Target, FAD assembly factor SdhE from Amaricoccus: MDDATRLKRLRIRAWRRGIRELDLLLGPYADAQVAVVPQTEVFERMLSENDTEVYDWFMERTSAPEEYLDLVFKIREFHGKQPIGFPQ

Starting 94-residue minibinder: MSAFERLKKKIEIQYKYFKKEKEKIEKKLEESGGYDPELERLFEYMDFPDFFVDVLDAIDVEDFSDEEQEEIIDSLEEFFDEYMDLRREYYRRQ

In silico complex, binder last:
């Protein structure tokens, strides 16, 4: 599977999570950033994690594993001036 | 009919169904000022949201060649992007 096809698949998976707020957190990031950020493998692994656990990391209810800390920070940074989980 | 051909046909059928519903959806979006249970069902609970993931899950389970996977995912992305345009419009109006 080439890189372009892998990114298409990644984007589709990012937009359909078990939690709508997580869709809105990960989906726009995948659309805009995954192709230009060299964390595609880490992002793909995060999409395989349990959605409730991932959402708890972004809500700071639990600490993200060390391998995901930079990615969690970058996704928060992508969303900029808004609290995580808020609609635009 | 091969597994590949069956999956491609499933995508074609679902996309045709979506296209038939699209005119109705666009009309409701123009008329709607907020929450609409039919649109919410369509975007959150109907076959469309789960269908995209179901196709990707089928690729993971089946033994498709790289070229077959690329063709399936290209077709799915075309449908997904059109679906997401409508979904984004619905949530923008909330």
């Amino acid at each position: 599977m080439d890189d372009a096809t892998r990114l298409k698949r990644l984007r589709i998976r990012a937009w359909r999570r078990g939690i709508r707020e997580l869709d809105l957190l990960l989906g726009p990031y995948a659309d805009a950033q995954v192709a230009v950020v060299p964390q595609t493998e880490v992002f793909e692994r995060m999409l395989s994690e349990n959605d409730t656990e991932v959402y708890d990391w972004f809500m700071e209810r639990t600490s993200a594993p060390e391998e995901y800390l930079d990615l969690v920070f970058k996704i928060r940074e992508f969303h900029g001036k808004q609290p995580i989980g808020f609609p635009q | 009919m091969s597994a590949f051909e069956r999956l491609k046909k499933k995508i074609e059928i679902q996309y045709k169904y979506f296209k038939k519903e699209k005119e109705k959806i666009e009309k409701k979006l123009e008329e709607s000022g907020g929450y609409d249970p039919e649109l919410e069902r369509l975007f959150e609970y109907m076959d469309f949201p789960d269908f995209f993931v179901d196709v990707l899950d089928a690729i993971d389970v089946e033994d498709f060649s790289d070229e077959e996977q690329e063709e399936i995912i290209d077709s799915l992305e075309e449908f997904f992007d059109e679906y997401m345009d409508l979904r984004r419009e619905y949530y923008r109006r909330q």

The target site is largely helical, mixing basic K8, R9, R11, R13, R16 and R20 with hydrophobic I12 and W15 and acidic D23 and D31. The binder meets it mainly through helices 3 and 4. All structures and binding outcomes here are computed, not measured. Every swap is made in the incumbent, the best binder so far.

## Mutant 1

Binder L56 rests against target R9, I12 and R13, I59 grazes R9, and D60 salt-bridges R9 and R13. Do L56F, I59K and D60E leave binding increased, decreased or unchanged?

Prediction: Greatly decreased. No reliable pose emerges, so crowding by phenylalanine and repulsion of lysine are only guesses.

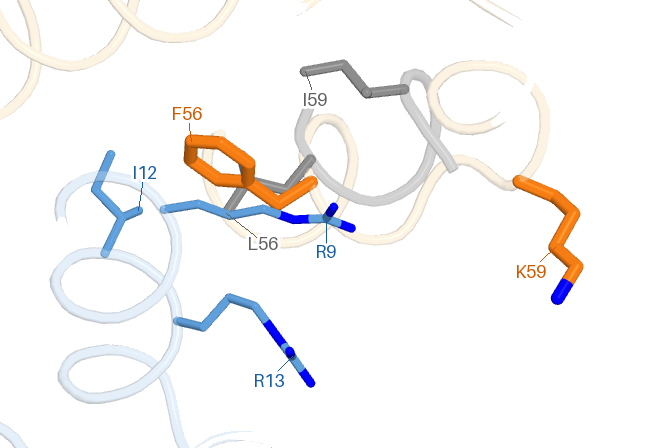
L56F and I59K near target R9, I12 and R13, with old side chains gray, new ones orange and target residues blue. Dashes in these pictures mark polar contacts in a single prediction; a bond that most other predictions lack is treated as absent in the text.

## Mutant 2

Binder P49 touches target R16, while R88 pairs with target D31 near like-charged R11. Does binding rise after P49S and R88K?

Prediction: No, it stays about flat, and the incumbent remains. Serine only brushes R16, but lysine keeps the D31 bridge and meets target W15, perhaps compensating.

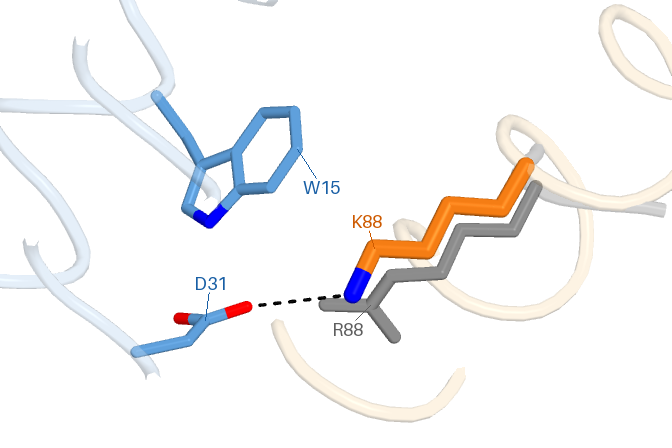
R88K with target W15 and D31.

## Mutant 3

Binder E44, in helix 2, lies near target D23; E77 touches target K8 and salt-bridges R11. Is it true that E44M and E77F leave binding unaffected?

Prediction: No, binding rises, and this becomes the incumbent. M44 lies against target R20 and makes a backbone hydrogen bond with R16, while F77 covers K8, R11 and I12. Less acid–acid repulsion and more nonpolar contact may outweigh the lost R11 bridges.

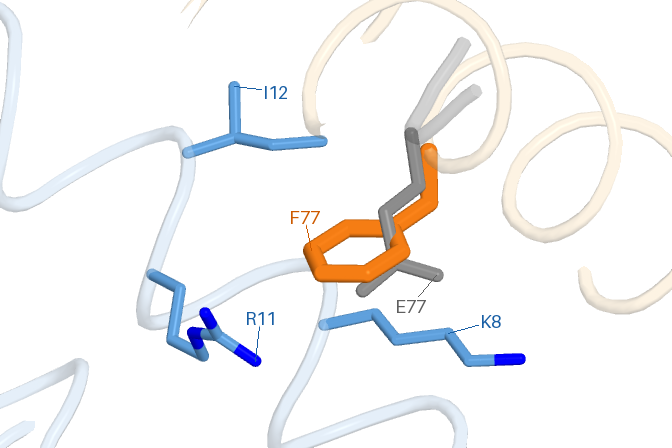
E77F with target K8, R11 and I12.

## Mutant 4

Binder D50 salt-bridges target R16, E70 touches target M1 and T5 and hydrogen-bonds D2's backbone, and Q94 grazes target R20. Do D50M, E70P and Q94R affect binding at all?

Prediction: Yes, they weaken it sharply. The R16 bridge disappears, P70 only skims T5, and R94 brings positive charge near R20. Proline may also strain helix 4.

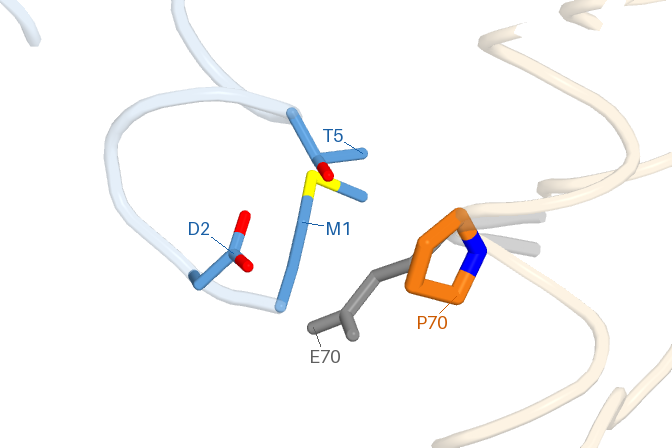
E70P with target M1, D2 and T5.

## Mutant 5

Binder E70 holds the target's N-terminal end; R87 bonds to target D23 and W15's backbone. Before I order E70D and R87Q, do they hurt binding?

Prediction: Yes, binding suffers. The shorter D70 loses M1 and the D2 hydrogen bond, and neutral Q87 has no lasting contact. Either loss could be responsible.

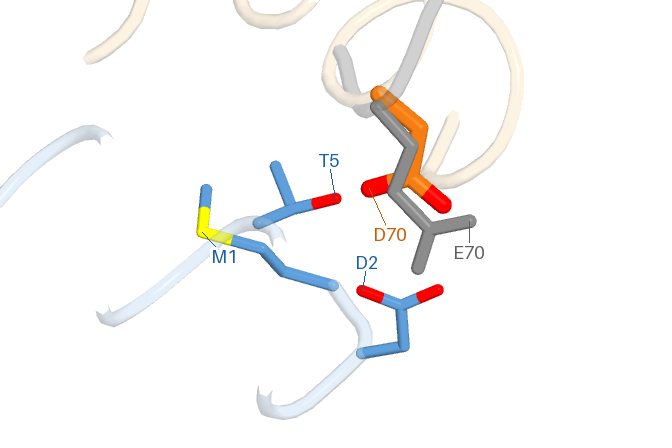
E70D with target M1, D2 and T5.

## Mutant 6

Binder M44 contacts target R16 and R20, D60 bridges R9 and R13, and R88 meets W15 and D31. Is binding increased, decreased or unchanged by M44L, D60N and R88N?

Prediction: Decreased, by a lot. L44 and N60 hardly reach the target, and N88 disengages. Losing salt bridges on both helices is a likely cause.

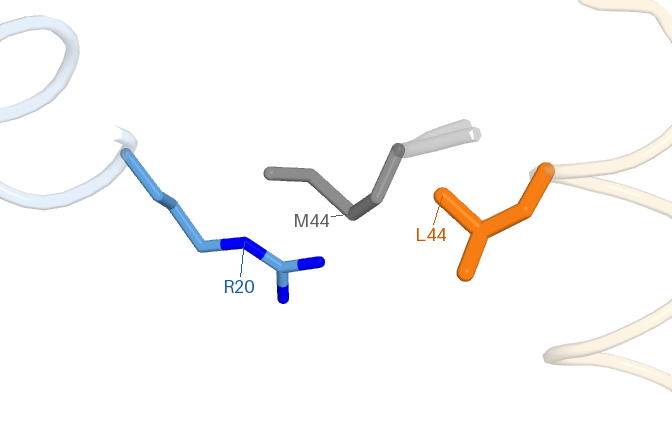
M44L near target R20, with the old binder laid onto the new pose.

## Mutant 7

Binder D60 pairs with target R9 and R13, and F80 sits against target R11, I12 and W15. Does binding rise with D60T and F80I?

Prediction: No, it falls steeply. The binder cannot be placed with confidence, though removing both a paired charge and a broad aromatic surface is plausibly costly.

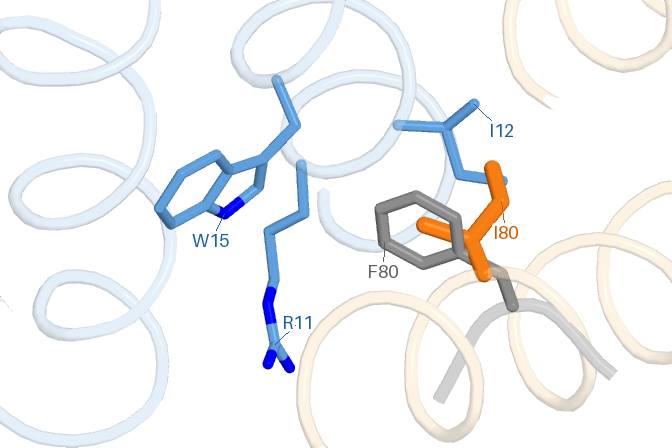
F80I near target R11, I12 and W15, with the mutant laid onto the earlier design's pose.

## Mutant 8

Binder F80 spans target R11, I12 and W15, while D81 scarcely reaches R11. Is it true that F80A and D81E make no difference?

Prediction: No, binding drops heavily. E81 gains an R11 salt bridge, but A80 touches only I12. The new charge pair apparently cannot replace the ring's packing.

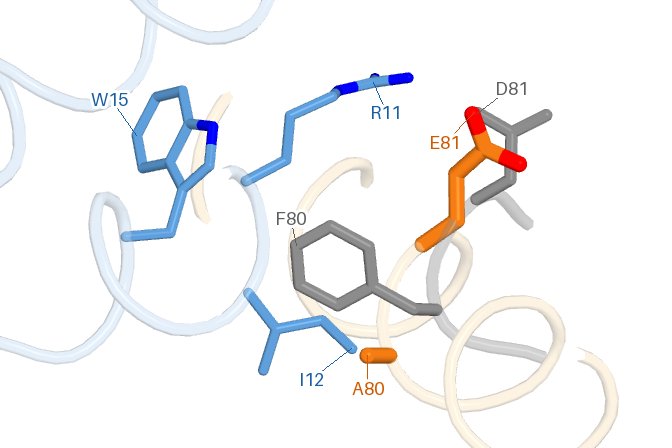
F80A and D81E with target R11, I12 and W15.

## Mutant 9

Binder F77 and F80 together cover target K8, R11, I12 and W15. Do F77Q and F80L do anything to binding?

Prediction: Yes, they weaken it greatly, leaving no trustworthy pose. Every F80 replacement accompanies a large drop, suggesting its ring matters, although none is tested alone.

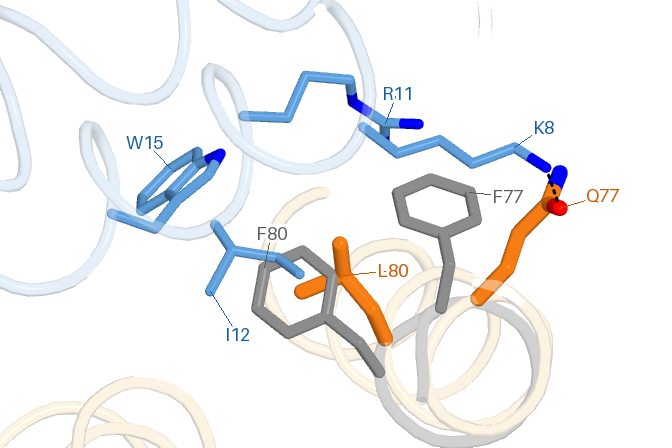
F77Q and F80L with target K8, R11, I12 and W15.

## Mutant 10

Binder L56 nestles among target R9, I12 and R13, and Y91 leans on target W15 and L24. Before ordering L56Q and Y91I, should I expect harm?

Prediction: Yes, binding suffers. Q56 hydrogen-bonds R9, but R13 loses its bridges to binder D57 and D60, and I91 keeps only L24. The new bonds seem a poor trade.

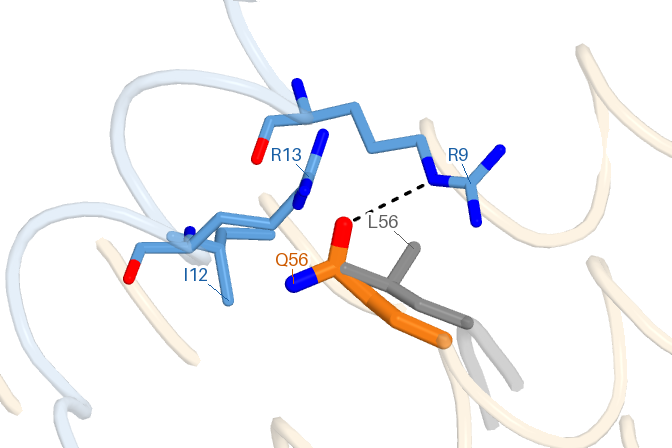
L56Q with target R9, I12 and R13.

## Mutant 11

Binder F77 covers target K8, R11 and I12; Y91 touches W15 and L24. Do F77D and Y91D increase binding, decrease it or leave it unchanged?

Prediction: Roughly unchanged, so the incumbent stays. D77 salt-bridges target R11, as does D81, and D91 pairs with target R20. On this basic surface, charge pairs appear to offset lost aromatic packing.

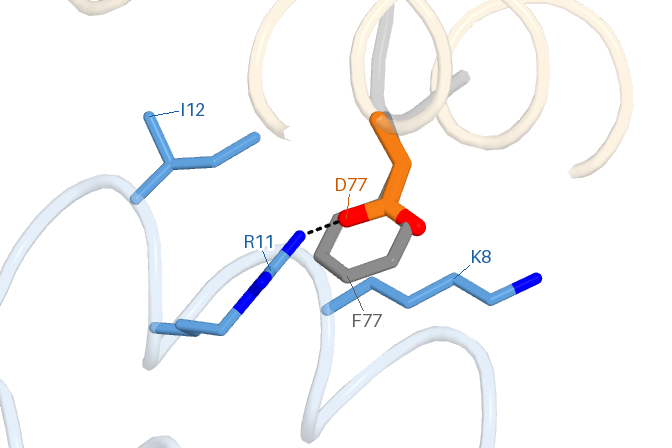
F77D with target K8, R11 and I12.

## Mutant 12

Binder D50 bridges target R16, and F52 grazes target I12. Does binding rise after D50E and F52L?

Prediction: No, it falls. L52 still grazes I12, but E50 loses the bridge despite keeping its charge, so side-chain length probably matters. Binder Y91 also leaves W15 and L24.

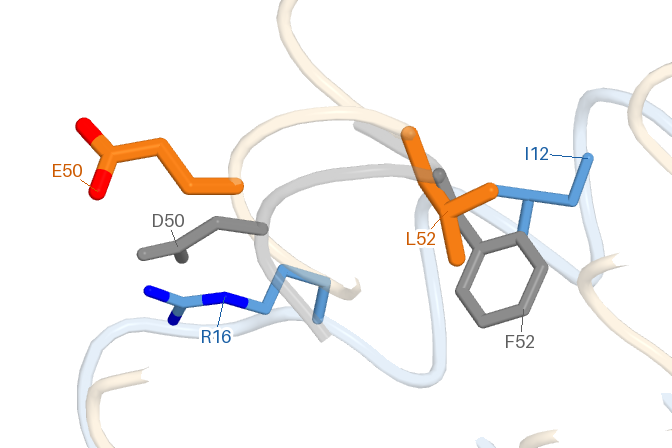
D50E and F52L with target I12 and R16.

## Mutant 13

Binder M44 meets target R16 and R20; L56 meets R9, I12 and R13. Is it true that M44G and L56M leave binding unaffected?

Prediction: No, it drops sharply. M56 keeps leucine's partners, whereas G44 loses contact and binder R87 and Y91 release target W15. Glycine, lacking a side chain and poor in helices, is the likelier cause.

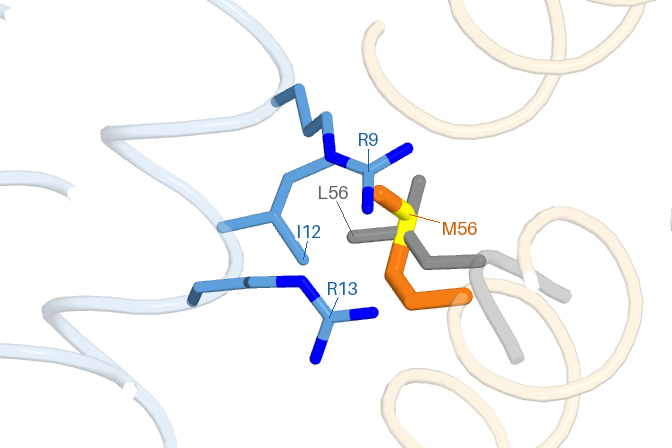
L56M with target R9, I12 and R13.

## Mutant 14

Binder D57 salt-bridges target R13, and F77 lies across K8, R11 and I12. Do D57W and F77D change binding at all?

Prediction: Yes, they weaken it. D77 again pairs with R11, but W57 finds no stable partner, and R13 also loses binder D60. Those missing bridges may explain the drop, though F77D could contribute.

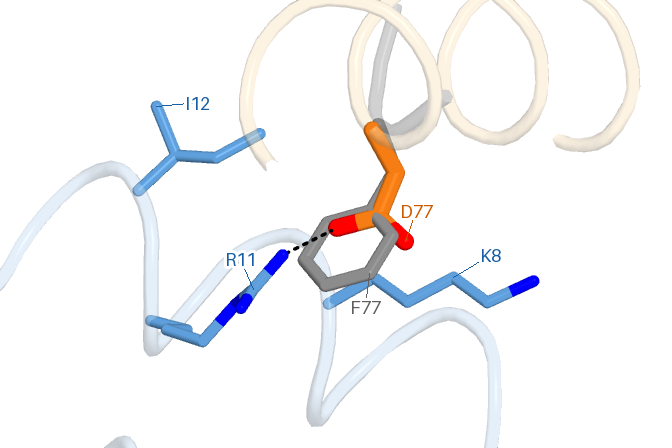
F77D with target K8, R11 and I12.

## Mutant 15

Binder Q69 touches target M1, I73 touches M1 and T5, and D81 grazes R11. Before Q69E, I73V and D81E go on order, do they hurt binding?

Prediction: No, they help, giving a new incumbent. E69 salt-bridges target R9, the longer E81 bridges R11, and V73 meets T5, K8 and R9. Better charge pairing is a plausible reason.

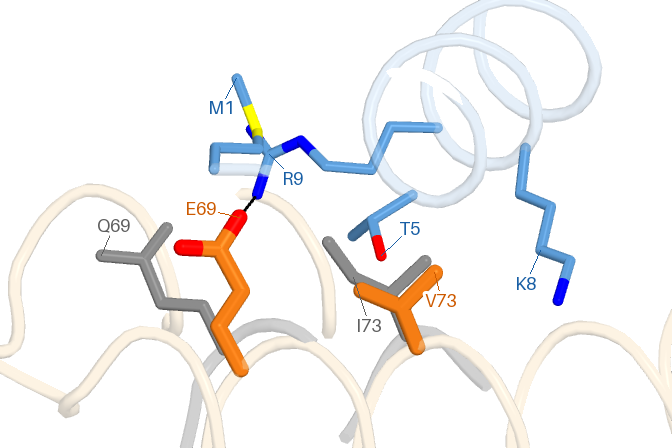
I73V and Q69E with target M1, T5, K8 and R9.

## Mutant 16

Binder V53 rests on target R16, and E70 now sits near like-charged target D2. Is binding increased, decreased or unchanged with V53P and E70Q?

Prediction: Essentially unchanged, and neither swap is kept. P53 retains R16, while Q70 brushes D2 and T5. The contacts do not explain why helix 3 tolerates this proline.

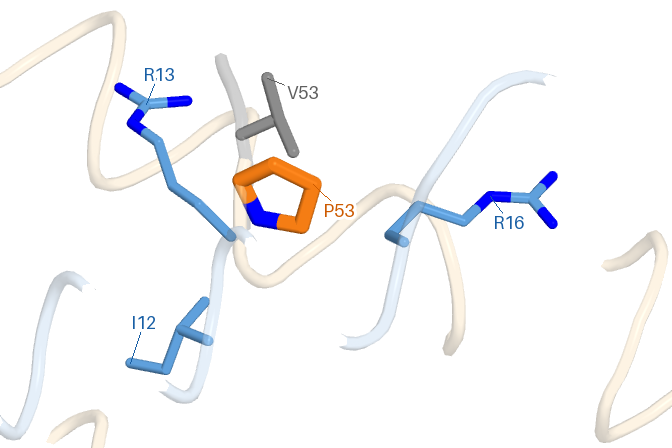
V53P with target I12, R13 and R16.

## Mutant 17

Binder D66 hydrogen-bonds target M1's backbone, and V73 touches T5, K8 and R9. Does binding rise after D66L and V73Y?

Prediction: Yes, it rises, and both swaps are kept. L66 disengages, but Y73 lies against T5 and R9 and hydrogen-bonds R9. Tyrosine's mix of packing and polar bonding may outweigh the lost bridges from binder E69 and D74 to target R9 and K8.

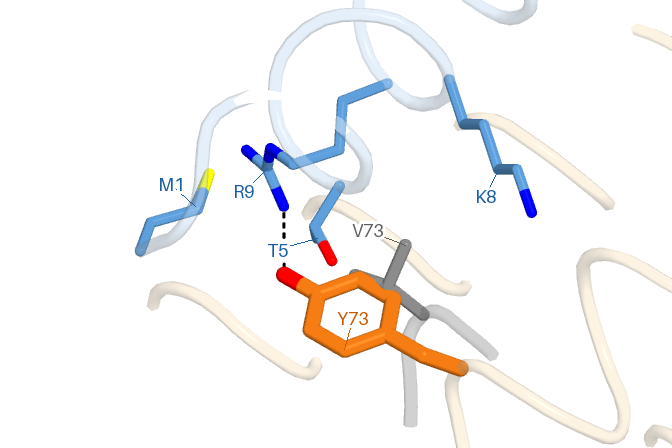
V73Y with target M1, T5, K8 and R9.

## What does this target want?

The best design carries E44M, D66L, Q69E, I73Y, E77F and D81E, and is predicted to bind far better than the start, with a confidently modelled interface.

Its sequence: MSAFERLKKKIEIQYKYFKKEKEKIEKKLEESGGYDPELERLFMYMDFPDFFVDVLDAIDVEDFSLEEEEEIYDSLFEFFEEYMDLRREYYRRQ

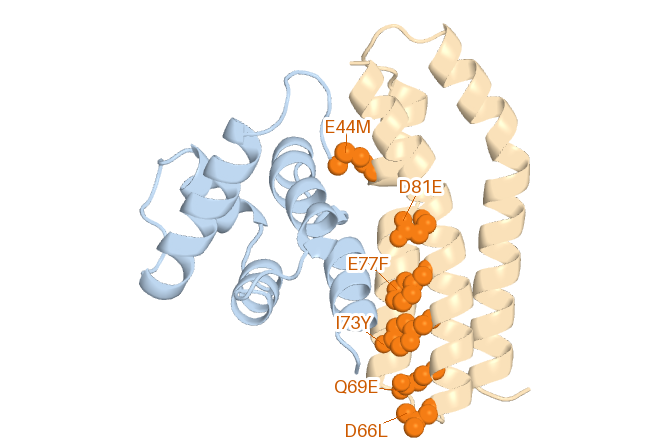
The final complex, target pale blue and binder pale orange, with side chains that differ from the start as orange spheres.

The predictions favor a hydrophobic center edged with acids, though no swap is tested alone. Binder L56 and aromatic F80 cover target I12, while M84 and Y91 meet W15. Binder D50 pairs with target R16, D57 with R13, D60 with R9 and R13, and E81 with R11. The target's acidic D23 and D31 suit R87 and a basic residue at 88.

Methionine at 44 and aromatics at 73 and 77 accompany predicted gains, although aspartates at 77 and 91 together do about as well as the rings there. The predictions argue against shrinking F80, replacing L56 or D60, removing the D57 or R87 charges, lengthening D50 or putting glycine at 44.